# Antibody variants against the RimM PRC barrel domain

The target was the PRC barrel domain of ribosome maturation factor RimM from Corynebacterium jeikeium, and the binder was an antibody Fv. All structures and binding outcomes came from computation, not experiment.

Target sequence: DDGFYDHELEGLTAYLLAPGTDLKGDEIQLGDLVGEVVAVEHTPAGQLLVILIDAESQLPTAGKEVLVPFRHQIVPVVDLEEEILVLTPPEGL

Starting design: VH: EVQLVQSGAEVKKPGESLKISCKGSGYNFDTSALGWVRQMPGKGLEWMGIIKLFKDRIRYSPSFQGQVTISADKSISTAYLQWSSLKASDTAMYYCARYVWILYVPLAIAYWGQGTLVTVSS VL: QSVLTQPPSVSGAPGQRVTISCTGSSSNIGAGDSVHWYQQLPGTAPKLLIYGNDNRASGVPDRFSGSKSGTSASLAITGLQSEDEADYYCQSFDGSLRAYVFGGGTKLTVL

Structure prediction before any mutation:
């Protein structure tokens, strides 16, 4: 679902999803810091988050901007009040 | 397993300072969020504030802003609630609480400490 | 008083259904913020009962259910049992206060 305005998403801090401590599997923890959403691009297929990857990240894209599809399966948590979002690791990073 | 272990009960006089603690274990303390909840004798739950360790930020309820200090020491996985000058009206049970994200749900309190009873009387 | 309004008490006989309301406003429940419910048994810390409006926490029997509509939420308990006698609190985030807020609490008595 893409019911968010660009300004609501810009500035959010992105974290990787880490498994929670609940055996049921729906609780999550915040994993490694990924970076910050600096822009939102719009395509016919939907929104893409432009994330500036933290310079001290262990990701090979540290310090670069990457495009992340804003889809439920890739971004399972958006918390505007706490100003964060949580990403599942994209396949083939 | 997740545990939140609070410091023991306190008996204090008005005007004294106090710092109570909540030690977390069994989860990644440094990227978590932990809050404090007051329950006065015979009364309901009151949200006091939250420390967001993942961002090193603190937010207080308007009712408690300037009345207490929330802090943490990540090196020992411990959060604190402190008063510089206690009042009799601070007599209450104080709970620490760990917030979690559950898939597709904003923060909820999933884990509670056992509580610390603070009694302030002459 | 409480930003979220709950009845101070409700009662029911064993086996009956009871509901506990939680009335908020456009700045909290009405803004789409999730409602969570907590059960506090006498002399114990609260525990999470329902999260995200209608999801039962681990170990909570299916006779507990939650719902949300408009600016209000409701906790329903069917097949009422004596061990359900407790205080129940709703919670939401309030955007105007930028704070998490609890309802005033509801004492459930099982007759």
């Amino acid at each position: 679902d893409d019911g968010f305005y660009d300004h609501e998403l810009e500035g959010l801090t992105a974290y990787l999803l880490a498994p929670g401590t609940d055996l049921k599997g729906d609780e999550i923890q915040l994993g490694d810091l990924v970076g910050e959403v600096v822009a939102v691009e719009h395509t016919p297929a939907g929104q893409l988050l432009v994330i500036l990857i933290d310079a001290e990240s262990q990701l090979p894209t540290a310090g670069k901007e990457v495009l992340v599809p804003f889809r439920h399966q890739i971004v399972p948590v958006v918390d505007l009040e706490e100003e964060i979002l949580v990403l599942t690791p994209p396949e083939g990073l | 397993e997740v545990q939140l272990v609070q410091s023991g009960a306190e008996v204090k006089k008005p005007g004294e300072s106090l710092k109570i603690s909540c030690k977390g274990s069994g989860y990644n303390f440094d990227t978590s969020a932990l809050g404090w909840v007051r329950q006065m004798p015979g009364k309901g739950l009151e949200w006091m504030g939250i420390i967001k360790l993942f961002k090193d930020r603190i937010r207080y309820s308007p009712s408690f802003q300037g009345q207490v200090t929330i802090s943490a020491d990540k090196s020992i996985s411990t959060a604190y609630l402190q008063w510089s000058s206690l009042k009799a009206s601070d007599t209450a049970m104080y709970y620490c609480a760990r917030y979690v994200w559950i898939l597709y749900v904003p923060l909820a309190i999933a884990y509670w400490g056992q509580g610390t009873l603070v009694t302030v009387s002459s | 008083q409480s930003v979220l309004t709950q009845p101070p008490s409700v009662s029911g006989a064993p086996g009956q259904r009871v509901t506990i309301s939680c009335t908020g406003s456009s700045s909290n429940i009405g803004a789409g913020d999730s409602v969570h419910w907590y059960q506090q048994l006498p002399g114990t810390a609260p525990k999470l009962l329902i999260y995200g409006n209608d999801n039962r926490a681990s170990g909570v029997p299916d006779r507990f259910s939650g719902s949300k509509s408009g600016t209000s939420a409701s906790l329903a308990i069917t097949g009422l049992q004596s061990e359900d006698e407790a205080d129940y609190y709703c919670q939401s985030f309030d955007g105007s206060l930028r704070a998490y807020v609890f309802g005033g609490g509801t004492k459930l008595t099982v007759l």

Heavy- and light-chain residues carry the prefixes H: and L:, while target residues have none. Numbering is sequential along each chain.

In the starting model, CDR-H3 lay across target loops and a strand. H:Trp101 rested against Ile28, Leu30, Val77, Asp79 and Ile84, and H:Tyr104 against His72 and Pro76. From CDR-H2, H:Phe54 met Tyr15, Leu30 and Ile84. Acidic residues flanked this largely hydrophobic patch: Glu27 paired with H:Arg98, Glu82 paired with H:Lys52, and Glu81 faced the light chain. Each design was compared with the best so far, called the parent sequence.

## 1. H:Tyr104Phe

H:Tyr104Phe appeared detrimental to predicted binding. The CDR-H3 tyrosine had leaned on His72 and Pro76, but the phenylalanine could not be placed reliably, so the cost of removing the hydroxyl went unexplained. Tyrosine was kept.

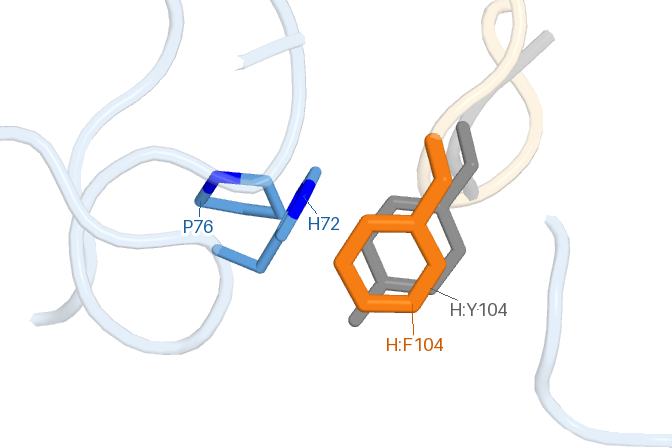
H:Tyr104Phe, with the old side chain in gray, the new one in orange, and target residues His72 and Pro76 in blue. The close-ups each come from a single predicted structure, whose polar contacts are dashed; the text counts only contacts that most of the models share.

## 2. L:Asp33Phe + L:Tyr100Lys

Following L:Asp33Phe + L:Tyr100Lys, the target was predicted to be bound far better than by the parent sequence. In CDR-L1, an aspartate close to the like-charged Glu81 became a ring packed against it. In CDR-L3, a hydrogen bond to Glu82 gave way to salt bridges with Glu81 and Glu82. Elsewhere, L:Arg98 gained a salt bridge with Glu83 and H:Leu107 a backbone hydrogen bond to Asp79, while H:Asn28, H:Thr31 and H:Lys55 lost hydrogen bonds.

Better charge matching with the acidic loop probably helped, although neither substitution was tested alone. Both were carried forward.

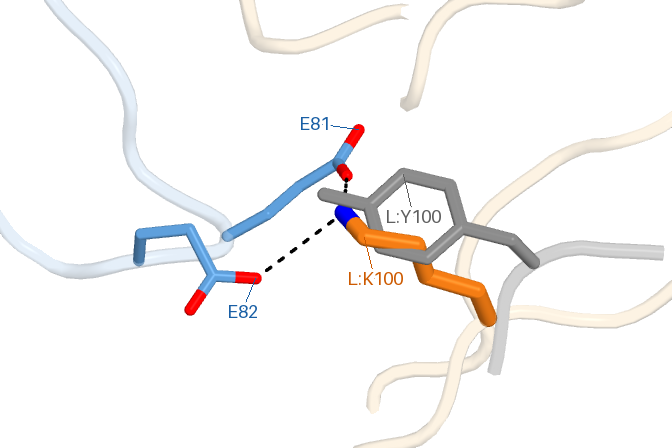
L:Tyr100Lys beside target Glu81 and Glu82.

## 3. L:Arg98His

The L:Arg98His design and the parent sequence were computed to bind about equally. The CDR-L3 arginine had formed a salt bridge with Glu83, which histidine only grazed. That bridge therefore seemed dispensable, though arginine stayed.

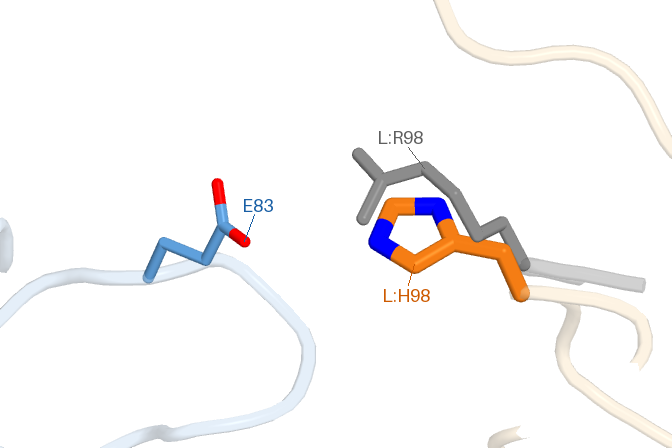
L:Arg98His beside target Glu83.

## 4. H:Lys55Phe

For H:Lys55Phe, the computed verdict was strongly destabilizing for binding. The CDR-H2 lysine had lightly brushed Thr13, Tyr15, Glu82, Glu83 and Ile84. Phenylalanine packed against Tyr15, Leu30 and Ile84, so the contacts alone did not explain the loss. Removing a positive charge near the glutamates, or crowding the patch used by H:Phe54, may have been responsible. The design was dropped.

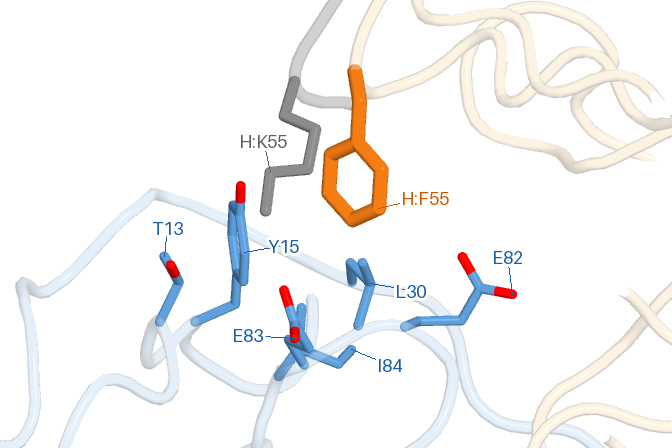
H:Lys55Phe among target Thr13, Tyr15, Leu30, Glu82, Glu83 and Ile84.

## 5. H:Leu103Lys

Predicted affinity after H:Leu103Lys stood roughly level with that of the parent sequence. In the parent model, this CDR-H3 leucine only skimmed Leu23, Gly25, Asp26, Ile28 and Pro76. Lysine lay against Asp26 and Ile28 and made a backbone-to-backbone hydrogen bond with Asp26. The closer contact brought no evident advantage, and leucine remained.

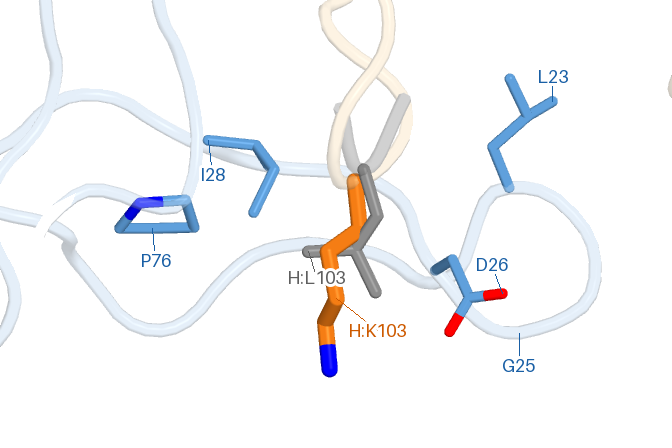
H:Leu103Lys with target Leu23, Gly25, Asp26, Ile28 and Pro76.

## 6. H:Val100Ile + H:Leu103Ile

H:Val100Ile + H:Leu103Ile appeared to harm modelled binding. H:Ile100 touched Glu27 as valine had, and H:Ile103 settled more firmly than leucine on Ile28 and Pro76. H:Lys55 gained a hydrogen bond to Thr13, but H:Leu107 lost its backbone bond to Asp79. The altered bulk and branching may have shifted CDR-H3. Neither substitution could be blamed individually, and neither was kept.

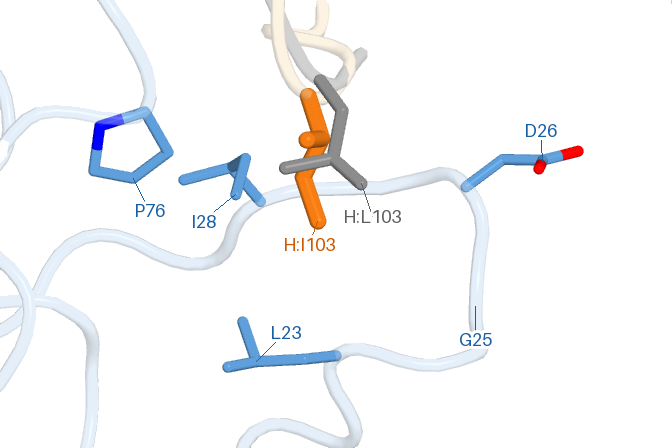
H:Leu103Ile with target Leu23, Gly25, Asp26, Ile28 and Pro76.

## 7. H:Trp101Gly

After H:Trp101Gly, the target was expected to be bound far worse than by the parent sequence. Tryptophan had covered Ile28, Leu30, Val77, Asp79 and Ile84, hydrogen-bonded to Asp79, and paired its backbone with that of Ile28. The glycine design gave no trustworthy structure. Losing the indole presumably uncovered the hydrophobic patch, and glycine may also have loosened CDR-H3. Tryptophan was retained.

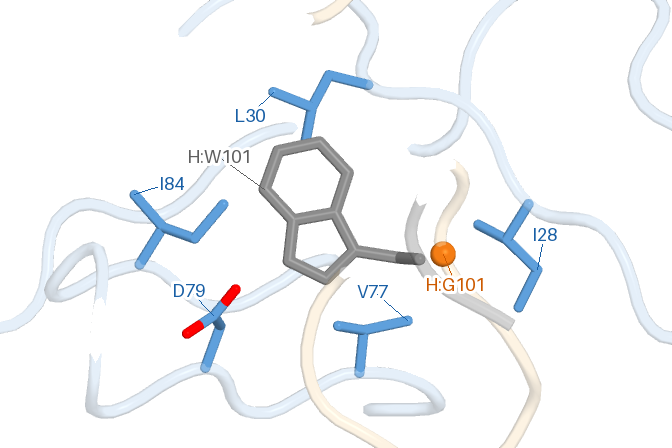
H:Trp101Gly with target Ile28, Leu30, Val77, Asp79 and Ile84.

## 8. H:Leu103Arg

Set against the parent sequence, H:Leu103Arg was predicted to bind about the same. Where leucine had made only glancing contacts, arginine formed a main-chain hydrogen bond with Asp26. Like lysine, it found no salt bridge there, suggesting that positive charge offered little at this position. It was not adopted.

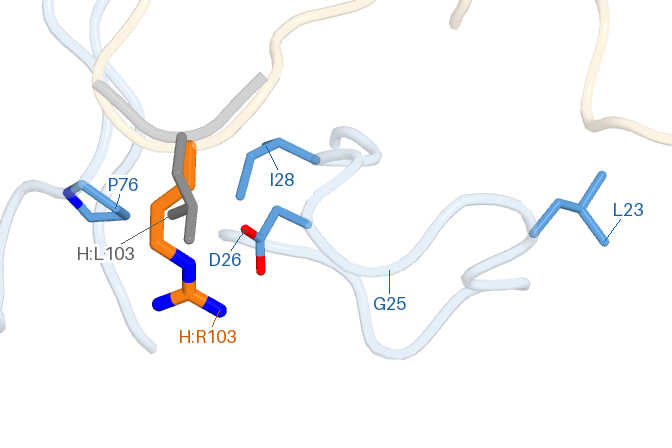
H:Leu103Arg with target Leu23, Gly25, Asp26, Ile28 and Pro76.

## 9. H:Ile102His

The prediction for H:Ile102His was stabilizing for binding. This CDR-H3 isoleucine had scarcely reached Asp26 and Ile28, whereas histidine packed against Asp26. A polar imidazole plausibly suited the acidic loop better than a hydrocarbon did, although no hydrogen bond or salt bridge appeared. This design became the parent sequence.

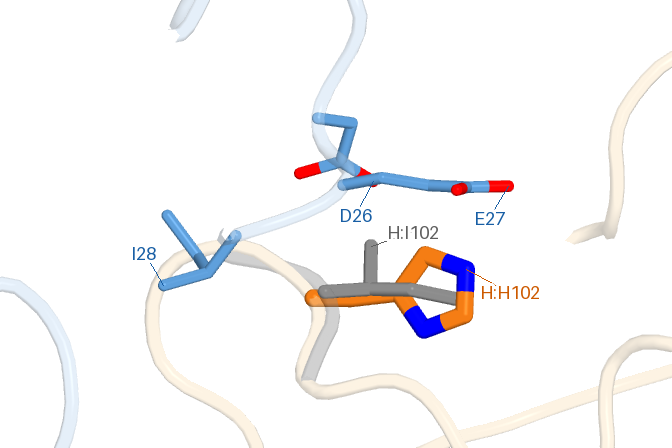
H:Ile102His beside target Asp26, Glu27 and Ile28.

## 10. L:Phe93Arg

Computed affinity after L:Phe93Arg fell below that of the parent sequence. Both side chains lay against Glu81 from CDR-L3, but arginine made no salt bridge with it. Meanwhile, the bridges from H:Arg59 to Glu82 and from L:Arg98 to Glu83 disappeared, as did the packing of H:Pro106 on Asp79. New contacts from H:Thr31 to Leu30 and from H:Phe54 to Tyr15 did not compensate. Another cation may have disturbed an already basic cluster, and phenylalanine stayed.

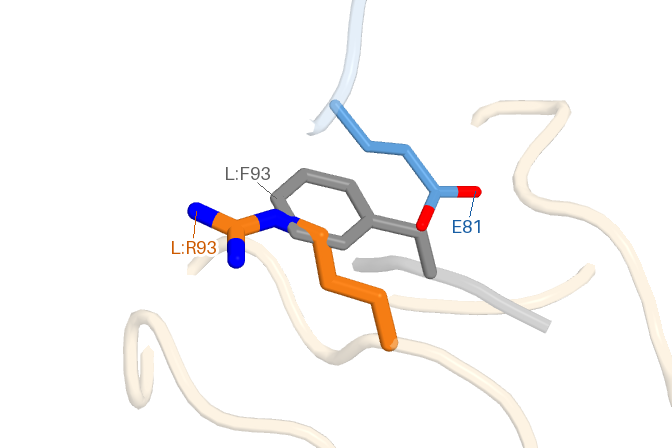
L:Phe93Arg beside target Glu81.

## 11. H:Pro106Glu + L:Phe33Ser

H:Pro106Glu + L:Phe33Ser appeared unfavorable for predicted binding. The CDR-H3 glutamate preserved proline's contact with Asp79 but brought negative charge up against Glu81. Serine in CDR-L1 hardly reached Glu81, where phenylalanine had packed. Repulsion, lost ring contact and a less rigid loop were all plausible causes that this design could not separate. Both substitutions were discarded.

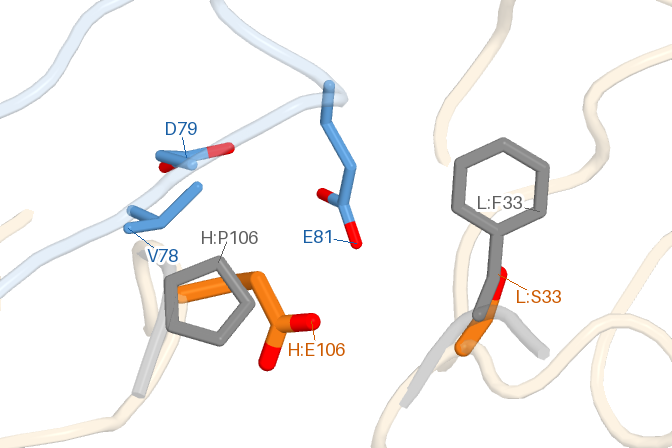
H:Pro106Glu + L:Phe33Ser with target Val78, Asp79 and Glu81.

## 12. H:Thr31Ser

Following H:Thr31Ser, the target was modelled as bound about as well as by the parent sequence. Either CDR-H1 residue made only marginal contact with Leu30, so the methyl group probably contributed little. The parent sequence was unchanged.

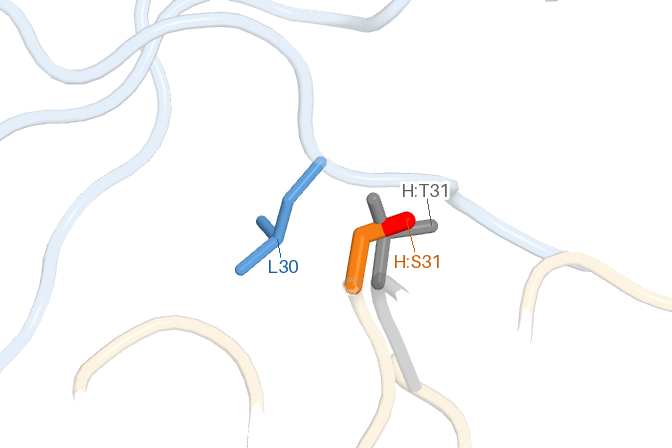
H:Thr31Ser beside target Leu30.

## 13. H:Lys52Leu

Compared with the parent sequence, H:Lys52Leu was predicted to bind more tightly. Leucine gave up the CDR-H2 lysine's salt bridge with Glu82 but still packed against that residue. Nearby, H:Arg57 gained a salt bridge with Glu82 and a hydrogen bond to its backbone. Arginine seemingly took over the charge pairing, while leucine may have avoided the cost of stripping water from a lysine. The substitution was carried forward.

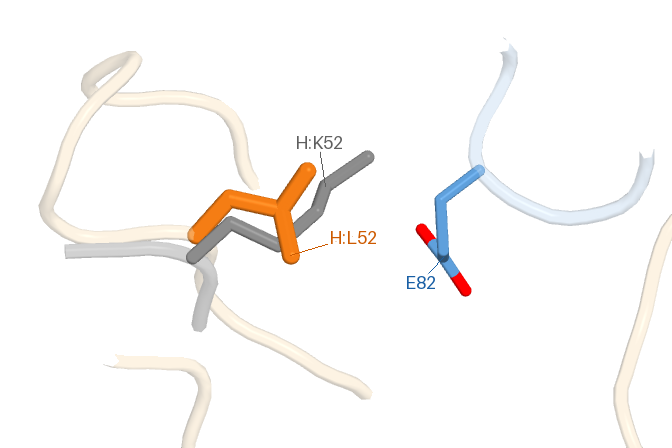
H:Lys52Leu beside target Glu82.

## 14. H:Tyr104Thr

H:Tyr104Thr was computed to destabilize binding. Threonine preserved the backbone hydrogen bond with Pro76 but lost tyrosine's packing against His72 and Pro76, and H:Phe54 lost its packing on Ile84. The short side chain probably could not span the surface that the ring had covered. The design was set aside.

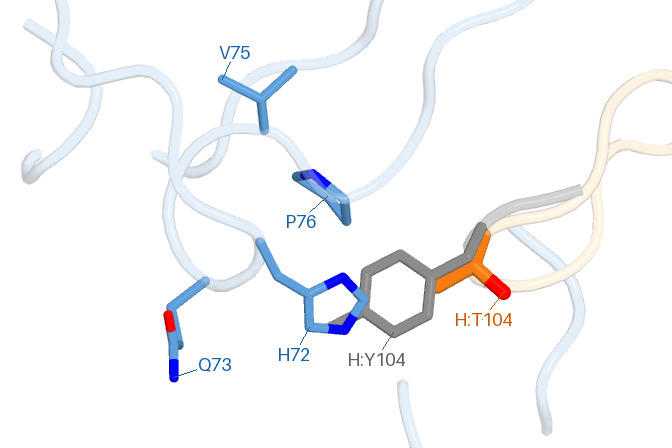
H:Tyr104Thr with target His72, Gln73, Val75 and Pro76.

## 15. H:Tyr104Val

Expected affinity after H:Tyr104Val stood far below that of the parent sequence. Valine kept the His72 contact and the backbone bond with Pro76, but no longer packed against that proline. The H:Pro106 packing and H:Leu107 hydrogen bond at Asp79 also vanished, suggesting a displaced CDR-H3. Since phenylalanine and threonine had also fallen short, both ring and hydroxyl may have mattered, although no hydroxyl partner was identified. Tyrosine remained.

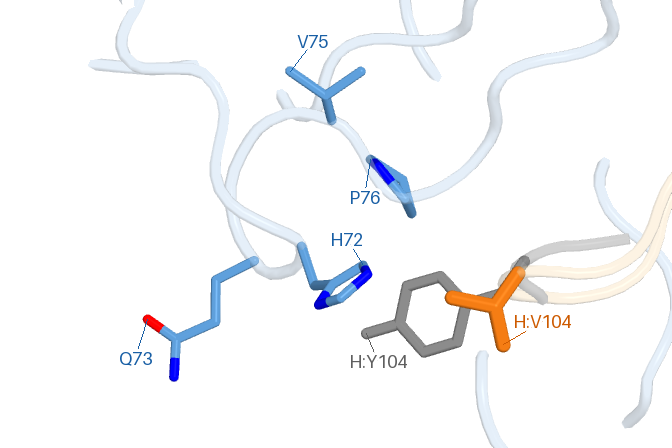
H:Tyr104Val with target His72, Gln73, Val75 and Pro76.

## The final design and what the target favored

The best design combined L:Asp33Phe + L:Tyr100Lys + H:Ile102His + H:Lys52Leu. It was predicted to bind far better than the starting design, and its interface was modelled with confidence.

Final sequence: VH: EVQLVQSGAEVKKPGESLKISCKGSGYNFDTSALGWVRQMPGKGLEWMGIILLFKDRIRYSPSFQGQVTISADKSISTAYLQWSSLKASDTAMYYCARYVWHLYVPLAIAYWGQGTLVTVSS VL: QSVLTQPPSVSGAPGQRVTISCTGSSSNIGAGFSVHWYQQLPGTAPKLLIYGNDNRASGVPDRFSGSKSGTSASLAITGLQSEDEADYYCQSFDGSLRAKVFGGGTKLTVL

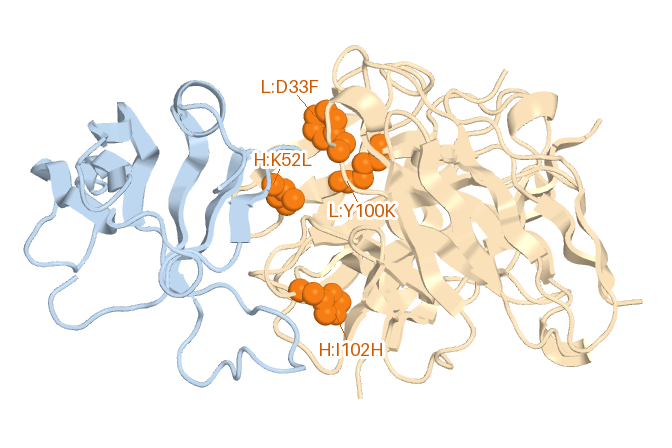
The final complex, with the target in pale blue, the binder in pale orange, and side chains that differ from the start as orange spheres.

The predictions favored aromatic anchors in CDR-H3: tryptophan at H:101 on the hydrophobic patch, and specifically tyrosine at H:104 against His72 and Pro76. Histidine was preferred to isoleucine at H:102, although its Asp26 contact was not evident in the final model. H:103, H:31 and L:98 tolerated the single substitutions tried.

Around Glu81 and Glu82, the predictions favored a mixture of charge and packing. L:Lys100, H:Arg57 and H:Arg59 supplied salt bridges, while L:Phe33, L:Phe93 and H:Leu52 supplied nonpolar contact. The models argued against shrinking the anchors, replacing H:Lys55 with phenylalanine and, on the evidence of paired substitutions, placing acidic side chains near Glu81. They also discouraged adding cations merely because the target was acidic: at H:52 and L:93, a nonpolar side chain was predicted to serve better.